The target was a polyketide cyclase from a Paracoccaceae bacterium, with the sequence: MCSDFTSIRQNYDRALVAELPGGRTAYSYDGIDEFWMGLRASFPNAKFEVHHTIGLDEKMLSPRSAIRWSLSGKHDGLGAFGKPTGADVYIMGISHAEFGPRGIRREFTVFDEVAIWKQILLHSGEV

The starting binder was a nanobody (VHH), with the sequence: QVQLVESGGGLVRPGGSLRLSCAASGSILGLYNLGWYRQAPGKQRELVARITAVGNTNYADSVKGRFTISRDNAKNAVYLQMNSLKPEDTAVYYCNAELVIRGRADYWGQGTQVTVSS

Predicted complex (target, then binder):
């Protein structure tokens, strides 16, 4: 049984700050959601996989956790990466979160957007 | 990938207690909401108790005051203390971990049987 996807918003502090690839900053869950929806719209059938999780909960410090993840599949949707090309794409990312009493108050996500475009363009022969 | 293994199930008389444990592979500190679900024969799986990454809890009405969910992030574990058990608590109990950030991952254990009977 899958969890209700709308429950993810409840994990965030309303005063969150998220730093996203490309130097973007979001100040709301809706901004984070829009970013991820744009990514998944380009790769709607790709497999998201968590490879490693690390956490730190030390006295006097906010709890912090990070995951190393991948998104692997075909460029078969219309989204952040343009019209579908059928290219096979592999994306490796790291997401880090800092927790306050009301949920995630800082989030950092990094992956190489240029590498995604390179994989797409190599498939189409435009490199 | 998070792997979840439940333990602590068994046979108990009405009014008794059990403590279920769920061990996770790797760190689950702060990145997962954790929960216990149960499924009785012929019924749909239902939420029993959930604890968020920040420690907020939610319980099914049928178990409030009798069951307590807790998490130990240092041990990568979640627990369900079940007191005042009733025959209607008989079910397979499943541990669940839901990733709290976008990217959507949801992990389930294999289940542990709890049987409450005379």
């Amino acid at each position: 049984m899958c969890s209700d996807f709308t429950s993810i918003r409840q994990n965030y502090d309303r005063a969150l700050v998220a730093e996203l690839p490309g130097g973007r900053t979001a100040y709301s869950y809706d901004g984070i959601d829009e970013f991820w929806m744009g990514l998944r719209a380009s790769f709607p059938n790709a497999k998201f996989e968590v490879h490693h999780t690390i956490g730190l909960d030390e006295k006097m410090l906010s709890p912090r956790s990070a995951i190393r993840w991948s998104l692997s599949g075909k460029h078969d949707g219309l989204g952040a990466f343009g019209k579908p090309t059928g290219a096979d794409v592999y994306i490796m990312g790291i997401s880090h979160a800092e927790f306050g009493p009301r949920g995630i108050r800082r989030e950092f996500t990094v992956f190489d957007e240029v590498a995604i475009w390179k994989q797409i363009l190599l498939h189409s022969g435009e490199v | 990938q998070v792997q979840l293994v439940e333990s602590g199930g068994g046979l108990v008389r009405p009014g008794g207690s059990l403590r279920l444990s769920c061990a996770a592979s790797g760190s689950i500190l702060g990145l997962y909401n954790l929960g216990w679900y149960r499924q009785a024969p012929g019924k749909q799986r239902e939420l029993v108790a959930r604890i968020t990454a920040v420690g907020n809890t939610n319980y099914a009405d049928s178990v409030k005051g009798r069951f307590t969910i807790s998490r130990d992030n240092a041990k990568n574990a979640v627990y369900l203390q079940m007191n005042s058990l009733k025959p209607e608590d008989t079910a397979v109990y499943y541990c669940n971990a839901e990733l709290v950030i976008r990217g959507r991952a949801d992990y389930w254990g294999q289940g542990t049987q709890v049987t409450v009977s005379s």

Residues are numbered sequentially along each chain, not by an antibody scheme. All structures and binding effects described here were predicted by computation rather than measured.

The site spanned target helices and strands. The nanobody's CDR1 lay along target Ile54, Gly55 and Ser65 to Ile67, while CDR2 met target Phe99 and Gly103. CDR3 contacted target residues including Asn11, Trp36 and Phe48, and its Arg102 formed a salt bridge with target Asp33. Each step edited the best design so far, called the current lead.

Step 1 made Leu29Tyr + Leu99Lys + Gly103Val, which, judged against the starting design, conferred greatly diminished predicted binding. Binder Leu99 had rested against target Phe48 and Ile67, a hydrophobic surface likely to suit lysine poorly. The variant could not be placed reliably on the target, however, and no single edit could be blamed.

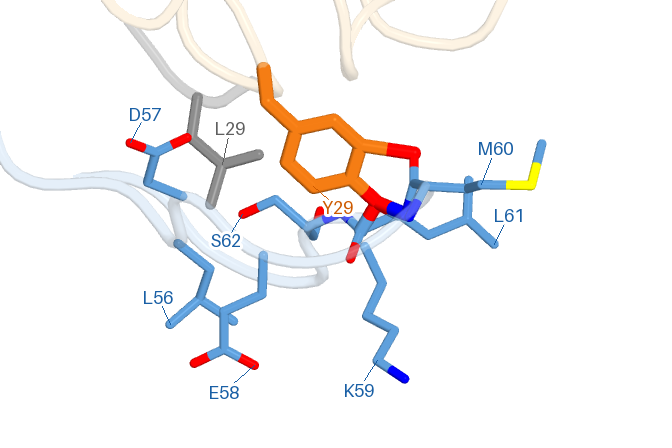
Leu29Tyr is shown near target Leu56 to Ser62, with the old side chain in gray, the new one in orange and target residues in blue. Throughout, dashed lines are the polar contacts of just the one model drawn; the text goes by what most predictions agree on, which may be fewer bonds.

Step 2 tried Glu98Asp, and the variant's computed affinity was about the same as that of the current lead. Binder Glu98 had only grazed target Asp4, Ser7 and Ile8, and the shorter aspartate made no lasting contact. Exchanging one loosely engaged acid for another apparently mattered little, and Glu98 stayed.

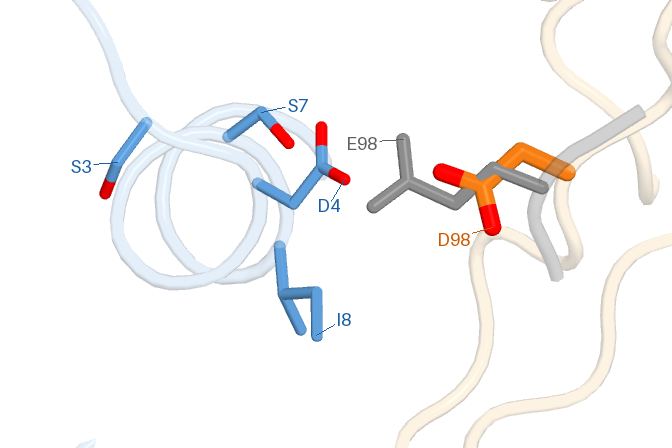
Glu98Asp is shown with target Ser3, Asp4, Ser7 and Ile8.

Step 3 evaluated Leu29Phe, which neither helped nor hurt predicted binding appreciably. Leucine had touched target Gly55 and made a backbone hydrogen bond to target Ser65, whereas phenylalanine lay against target Asp57. The gains and losses, here and elsewhere, seemed to cancel, and the edit was not kept.

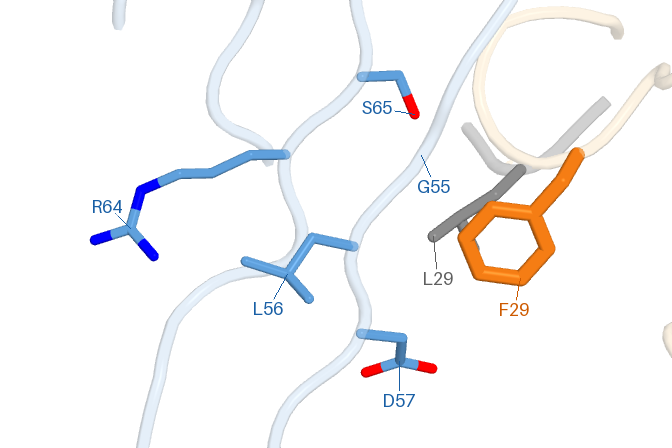
Leu29Phe appears beside target Gly55, Asp57 and Ser65.

In step 4, the modelled effect of Leu31Asp was to weaken binding. The leucine had covered target Ser65, Ala66 and Ile67, and the variant had no dependable bound arrangement. Burying a carboxylate against this largely nonpolar stretch would probably be costly, so the result made chemical sense. Leu31 remained.

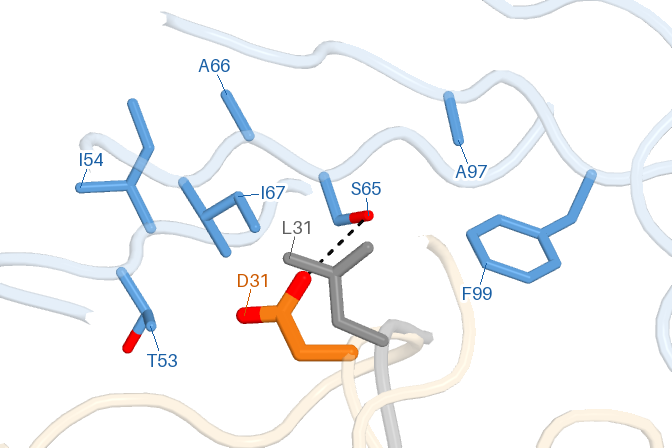
Leu31Asp is drawn with target Ser65, Ala66, Ile67 and Phe99.

Binding after Glu98Leu, in step 5, was predicted to be much stronger. Leucine settled against target Ser3, Phe5 and Ile8, where glutamate had hardly engaged. Binder Asn33 also gained hydrogen bonds to target Ser7, and binder Arg50 a salt bridge to target Asp4. The likely benefit came from covering a hydrophobic patch while removing a negative charge near that aspartate. This variant became the current lead.

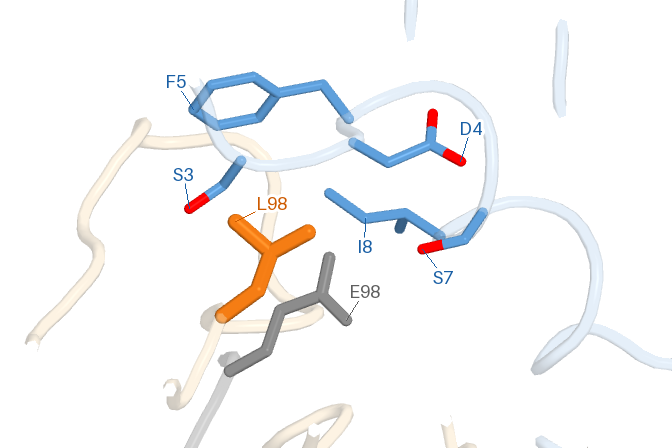
Glu98Leu is shown among target Ser3, Asp4, Phe5, Ser7 and Ile8.

Step 6 introduced Thr52Arg + Val100Gly + Gly103Asn, which conferred far poorer predicted binding than the current lead had. Binder Val100 had leaned on target Asn11 and made a backbone hydrogen bond to target Tyr12. Glycine may have removed that packing and loosened the loop, but no trustworthy complex emerged to show it. The edits were dropped.

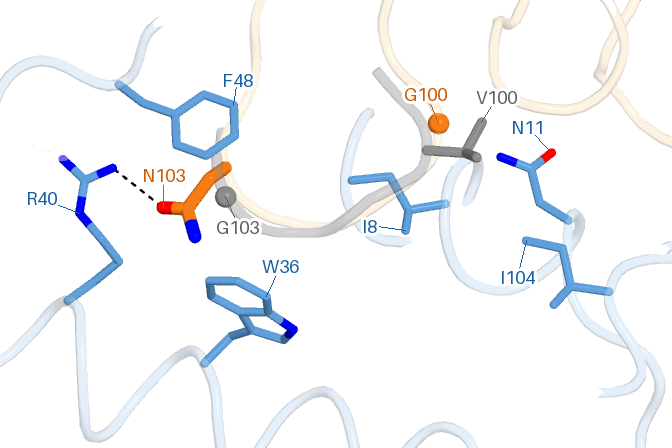
Gly103Asn and Val100Gly appear with target Asn11, Trp36, Arg40 and Phe48.

In step 7, the Leu98Asn + Gly103Arg + Arg104Tyr variant had a much lower computed affinity than the current lead, and was discarded. Its placement was uncertain. Asparagine removed the leucine that covered target Phe5 and Ile8, and the new arginine may have been repelled by target Arg40, to which the binder's Gly103 backbone had bonded.

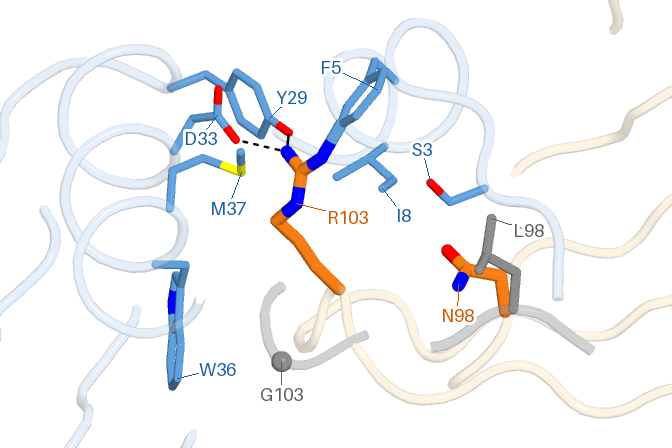
Gly103Arg and Leu98Asn are drawn with target Phe5, Ile8, Asp33 and Trp36.

Step 8 evaluated Leu31Tyr, which badly hurt predicted binding. Tyrosine kept the contacts with target Ser65 and Ala66, reached target Ile67 and Ser95 to Ala97, and hydrogen-bonded to target Glu107. Meanwhile binder Val54 lost its hold on target Asn11 and Phe99. The larger ring may have displaced CDR2, although the contacts did not fully explain so large a loss. Leu31 again stayed.

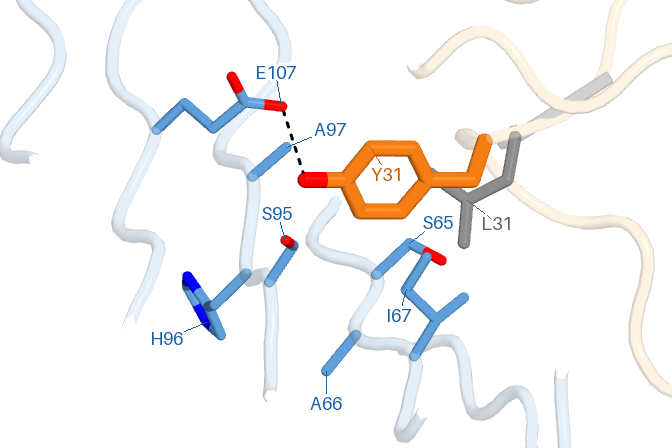
Leu31Tyr is shown with target Ser65 to Ile67, Ser95 to Ala97 and Glu107.

In step 9, the expected effect of Tyr32Pro + Ala53Ile + Leu98Glu was to weaken binding greatly. The restored glutamate gave up target Ser3, Phe5 and Ile8, the nanobody shifted, and its Leu31 left target Ser65 and Ala66. Undoing step 5 probably contributed, and proline may also have distorted CDR1. None of these edits was kept.

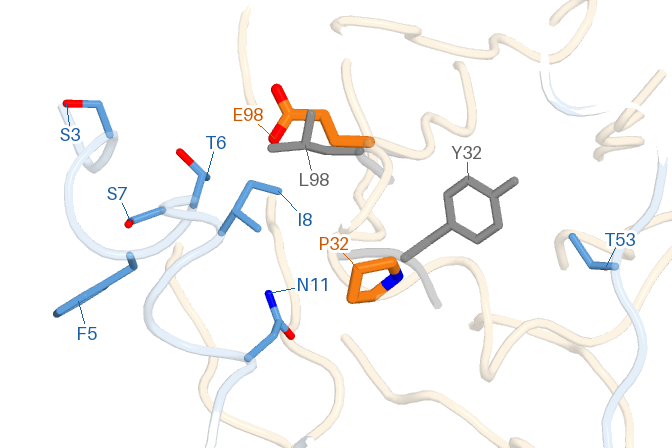
Leu98Glu and Tyr32Pro appear with target Phe5, Ile8, Asn11 and Thr53.

Predicted binding after Asn33Tyr, in step 10, was far weaker, so the current lead stood. Binder Asn33 had hydrogen-bonded to target Ser7 and Asn11. A rigid aromatic ring was perhaps too bulky so close to that helix, though the variant's position could not be established.

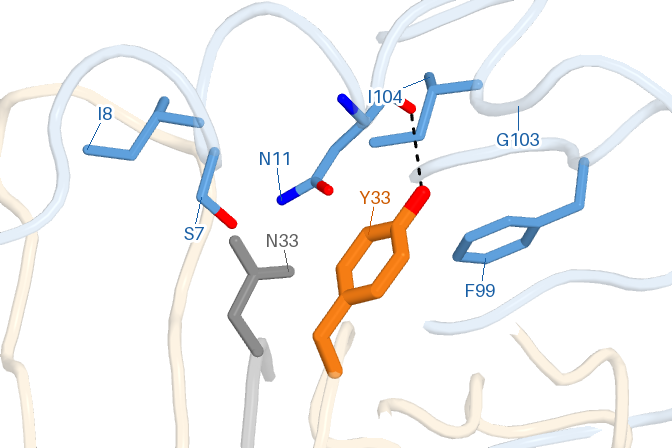
Asn33Tyr is drawn beside target Ser7, Ile8 and Asn11.

Step 11 made Gly30Ser + Asn33Met + Arg102Gly, which, judged against the current lead, conferred improved predicted binding. Serine added a hydrogen bond to target Ser65, and flexible methionine replaced the hydrogen bonds to target Ser7 and Asn11 with packing. Glycine surrendered arginine's contacts with target Ile8, Tyr29 and Asp33, salt bridge included, and only brushed target Trp36. Elsewhere, binder Ser27 and Ile28 engaged target Thr53. Better seating of CDR1 may have outweighed the losses, but the credit could not be divided. All three edits were carried forward.

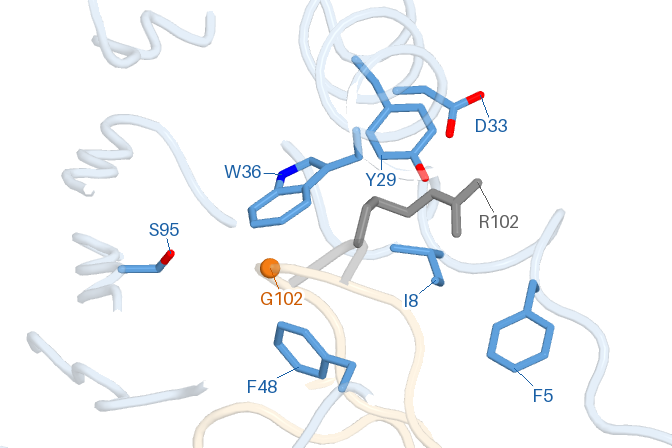
Arg102Gly is shown with target Ile8, Tyr29, Asp33 and Trp36.

In step 12, the Leu34Met + Gly102Pro variant's modelled affinity was far lower than that of the current lead. Binder position 34 made no persistent target contact before or after. Proline met target Ile32 and Trp36, but the nanobody moved, and its Ser27 and Ile28 lost target Thr53. A stiffened CDR3 may have forced the move, and the pair was set aside.

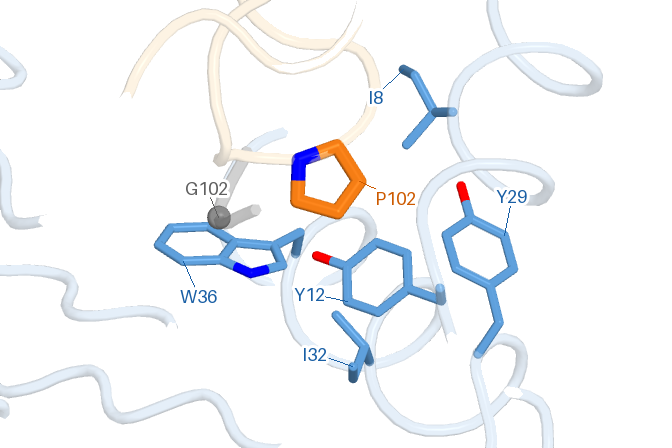
Gly102Pro appears near target Ile32 and Trp36, with the old binder overlaid on the new pose.

Step 13 evaluated Val54Asn + Gly102Leu, which severely hurt computed binding and was not retained. Leucine reached target Trp36, Phe48, Ile67 and Trp69. However, binder position 54 lost target Phe99, binder Ile101 lost target Ala97, and binder Asp106 no longer lay against target Ser3 and Phe5. The new hydrophobic contacts apparently could not repay losses spread across the interface.

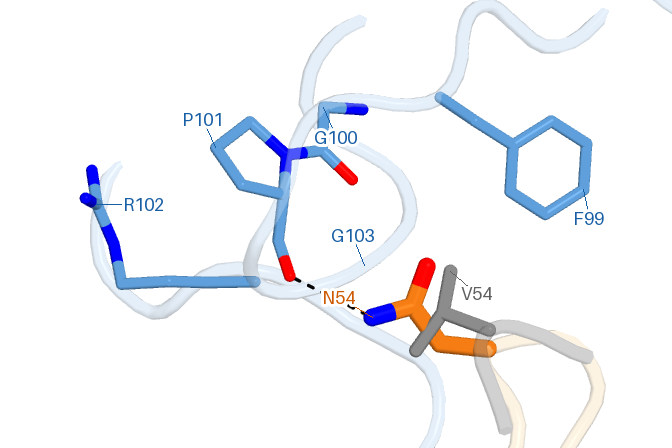
Val54Asn is drawn beside target Phe99 to Gly103.

In step 14, the predicted effect of Met33Asp + Val100Pro + Gly102Pro was to weaken binding sharply, leaving the current lead in place. No credible bound arrangement was found. Proline lacks an amide hydrogen and restricts the backbone, so it may have broken the bond from binder position 100 to target Tyr12. Aspartate also put a charge where methionine had met target Ser7 and Asn11.

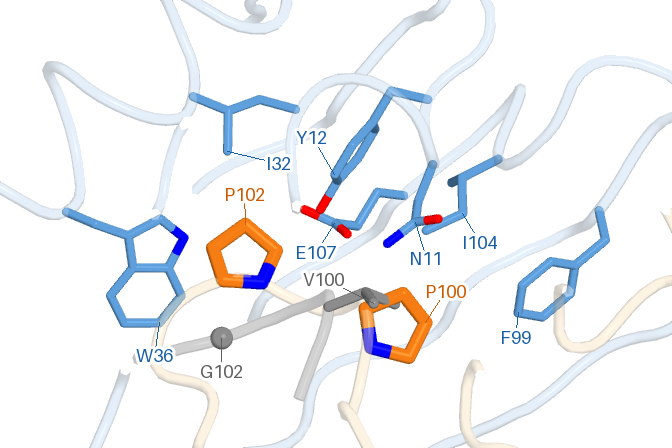
Val100Pro and Gly102Pro are shown with target Asn11, Tyr12, Ile32 and Trp36.

Binding after Ile28Val + Gly102Arg + Asp106Thr, in step 15, was computed to be much weaker. Arginine recovered its salt bridge to target Asp33 and its hydrogen bond to target Tyr29. Yet the shorter valine lost target Ile54, and threonine lost aspartate's contacts with target Ser3 and Phe5. Restoring the salt bridge was evidently not enough, and the edits were discarded.

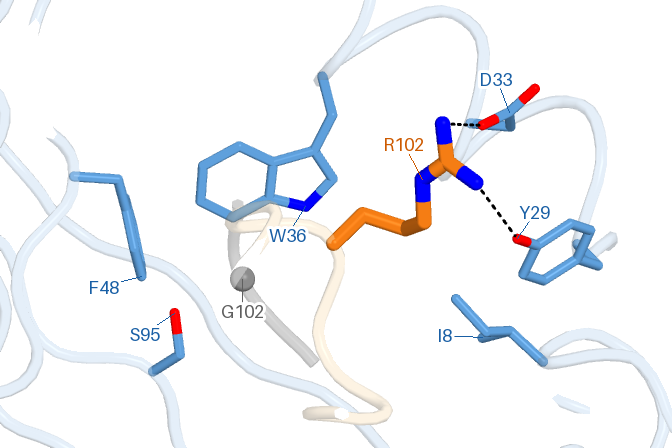
Gly102Arg appears among target Ile8, Tyr29, Asp33 and Trp36.

Step 16 introduced Leu98Thr + Gly103Leu, which conferred better predicted binding than the current lead had. Threonine, which is uncharged and carries a methyl group, kept contact with target Phe5 and Ile8. The new leucine nestled among target Trp36, Arg40, Phe48 and Leu71, where glycine had scarcely reached, and binder Trp108 gained target Cys2 and Ser3. Filling the space at Trp36 and Phe48 was a plausible cause, although neither edit was tested alone. The variant became the current lead.

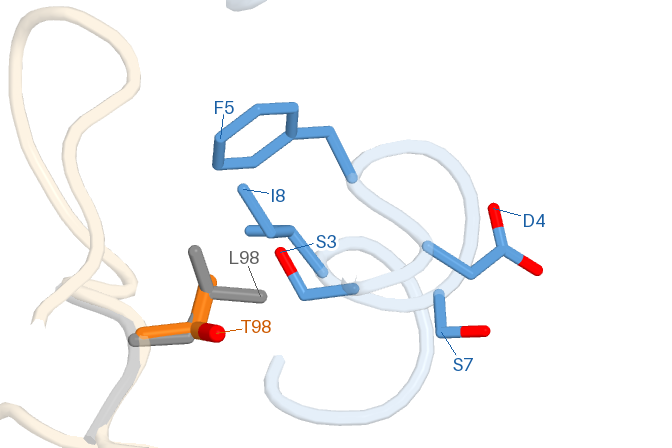
Leu98Thr is drawn with target Ser3, Asp4, Phe5, Ser7 and Ile8.

In step 17, the Ser30Gly + Met33Asn + Gly102Arg variant had a far lower expected affinity than the current lead. This reversal of step 11 restored the salt bridge to target Asp33, but the nanobody shifted, and CDR1 lost its hydrogen bonds to target Ser65 and Thr53. The result supported the step 11 edits as a group, and they remained.

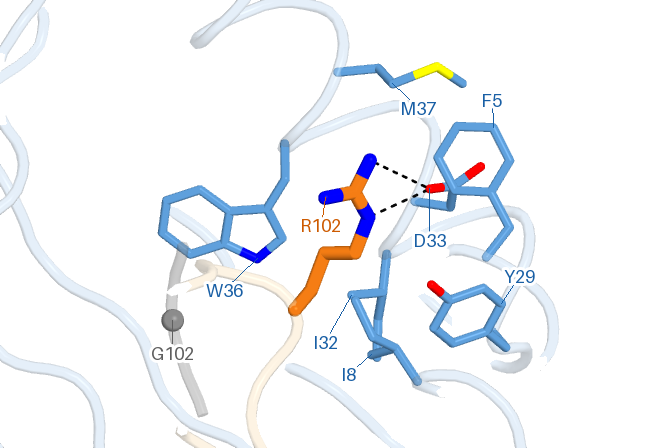
Gly102Arg is shown near target Tyr29, Ile32, Asp33 and Trp36, with the old binder overlaid on the new pose.

Step 18 evaluated Val100Pro + Gly102Asn, which greatly hurt predicted binding and was dropped. As in step 14, the variant could not be positioned with confidence. Proline may again have disrupted the grip of binder Val100 on target Asn11 and Tyr12, though a contribution from asparagine could not be excluded.

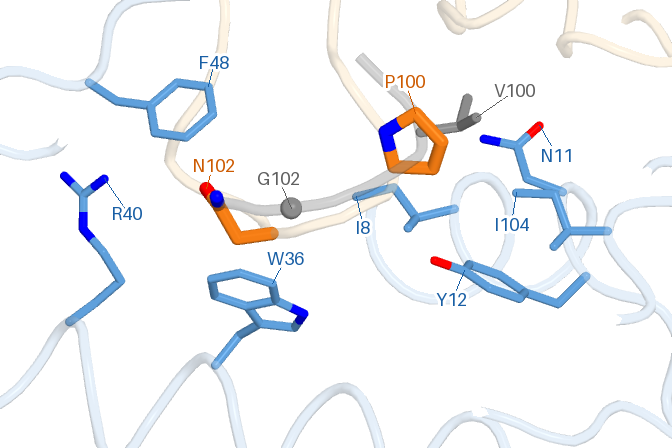
Val100Pro and Gly102Asn appear with target Asn11, Tyr12, Trp36 and Phe48.

The best design overall came from step 16 and was predicted to bind far better than the start, with a confidently modelled interface. It carried Gly30Ser + Asn33Met + Glu98Thr + Arg102Gly + Gly103Leu, giving the sequence: QVQLVESGGGLVRPGGSLRLSCAASGSILSLYMLGWYRQAPGKQRELVARITAVGNTNYADSVKGRFTISRDNAKNAVYLQMNSLKPEDTAVYYCNATLVIGLRADYWGQGTQVTVSS

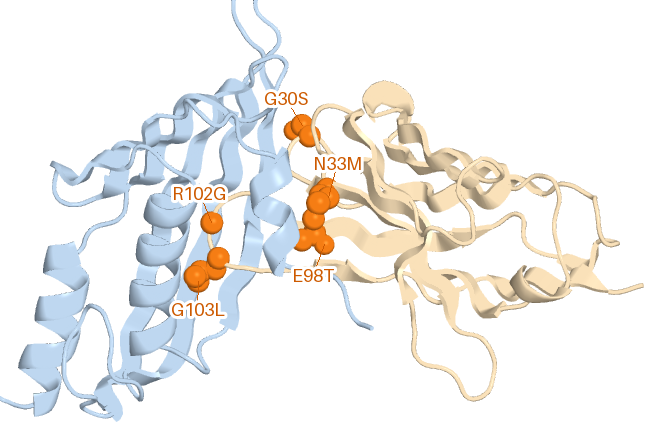
The whole final complex is shown with the target in pale blue, the binder in pale orange and the side chains that differ from the start as orange spheres.

Against this target, the predictions most clearly favored an uncharged side chain at binder position 98 that could cover target Phe5 and Ile8. Leucine helped on its own, and threonine served alongside binder Leu103, which occupied the space between target Trp36 and Phe48. The rest of the favored CDR3 placed Leu99 on target Phe48, Val100 by target Asn11 and Tyr12, Ile101 across target Ile67 and Ser95 to Ala97, and Asp106 by target Ser3. Glycine was preferred at binder position 102, though only ever compared in combinations, and binder Arg104 supplied the final salt bridge to target Asp33.

Outside CDR3, the predictions favored a small hydrogen-bonding Ser30 facing target Ser65 together with a flexible Met33 against target Ser7 and Asn11. The binder's aliphatic Ile28, Leu31 and Val54 held the target strands. The changes to avoid were aspartate or tyrosine at binder position 31, tyrosine at 33, acids at 98 and, less certainly, proline at 100 or 102 and glycine at 100. Extra contacts at one residue were not rewarded when the surrounding loops lost their seating.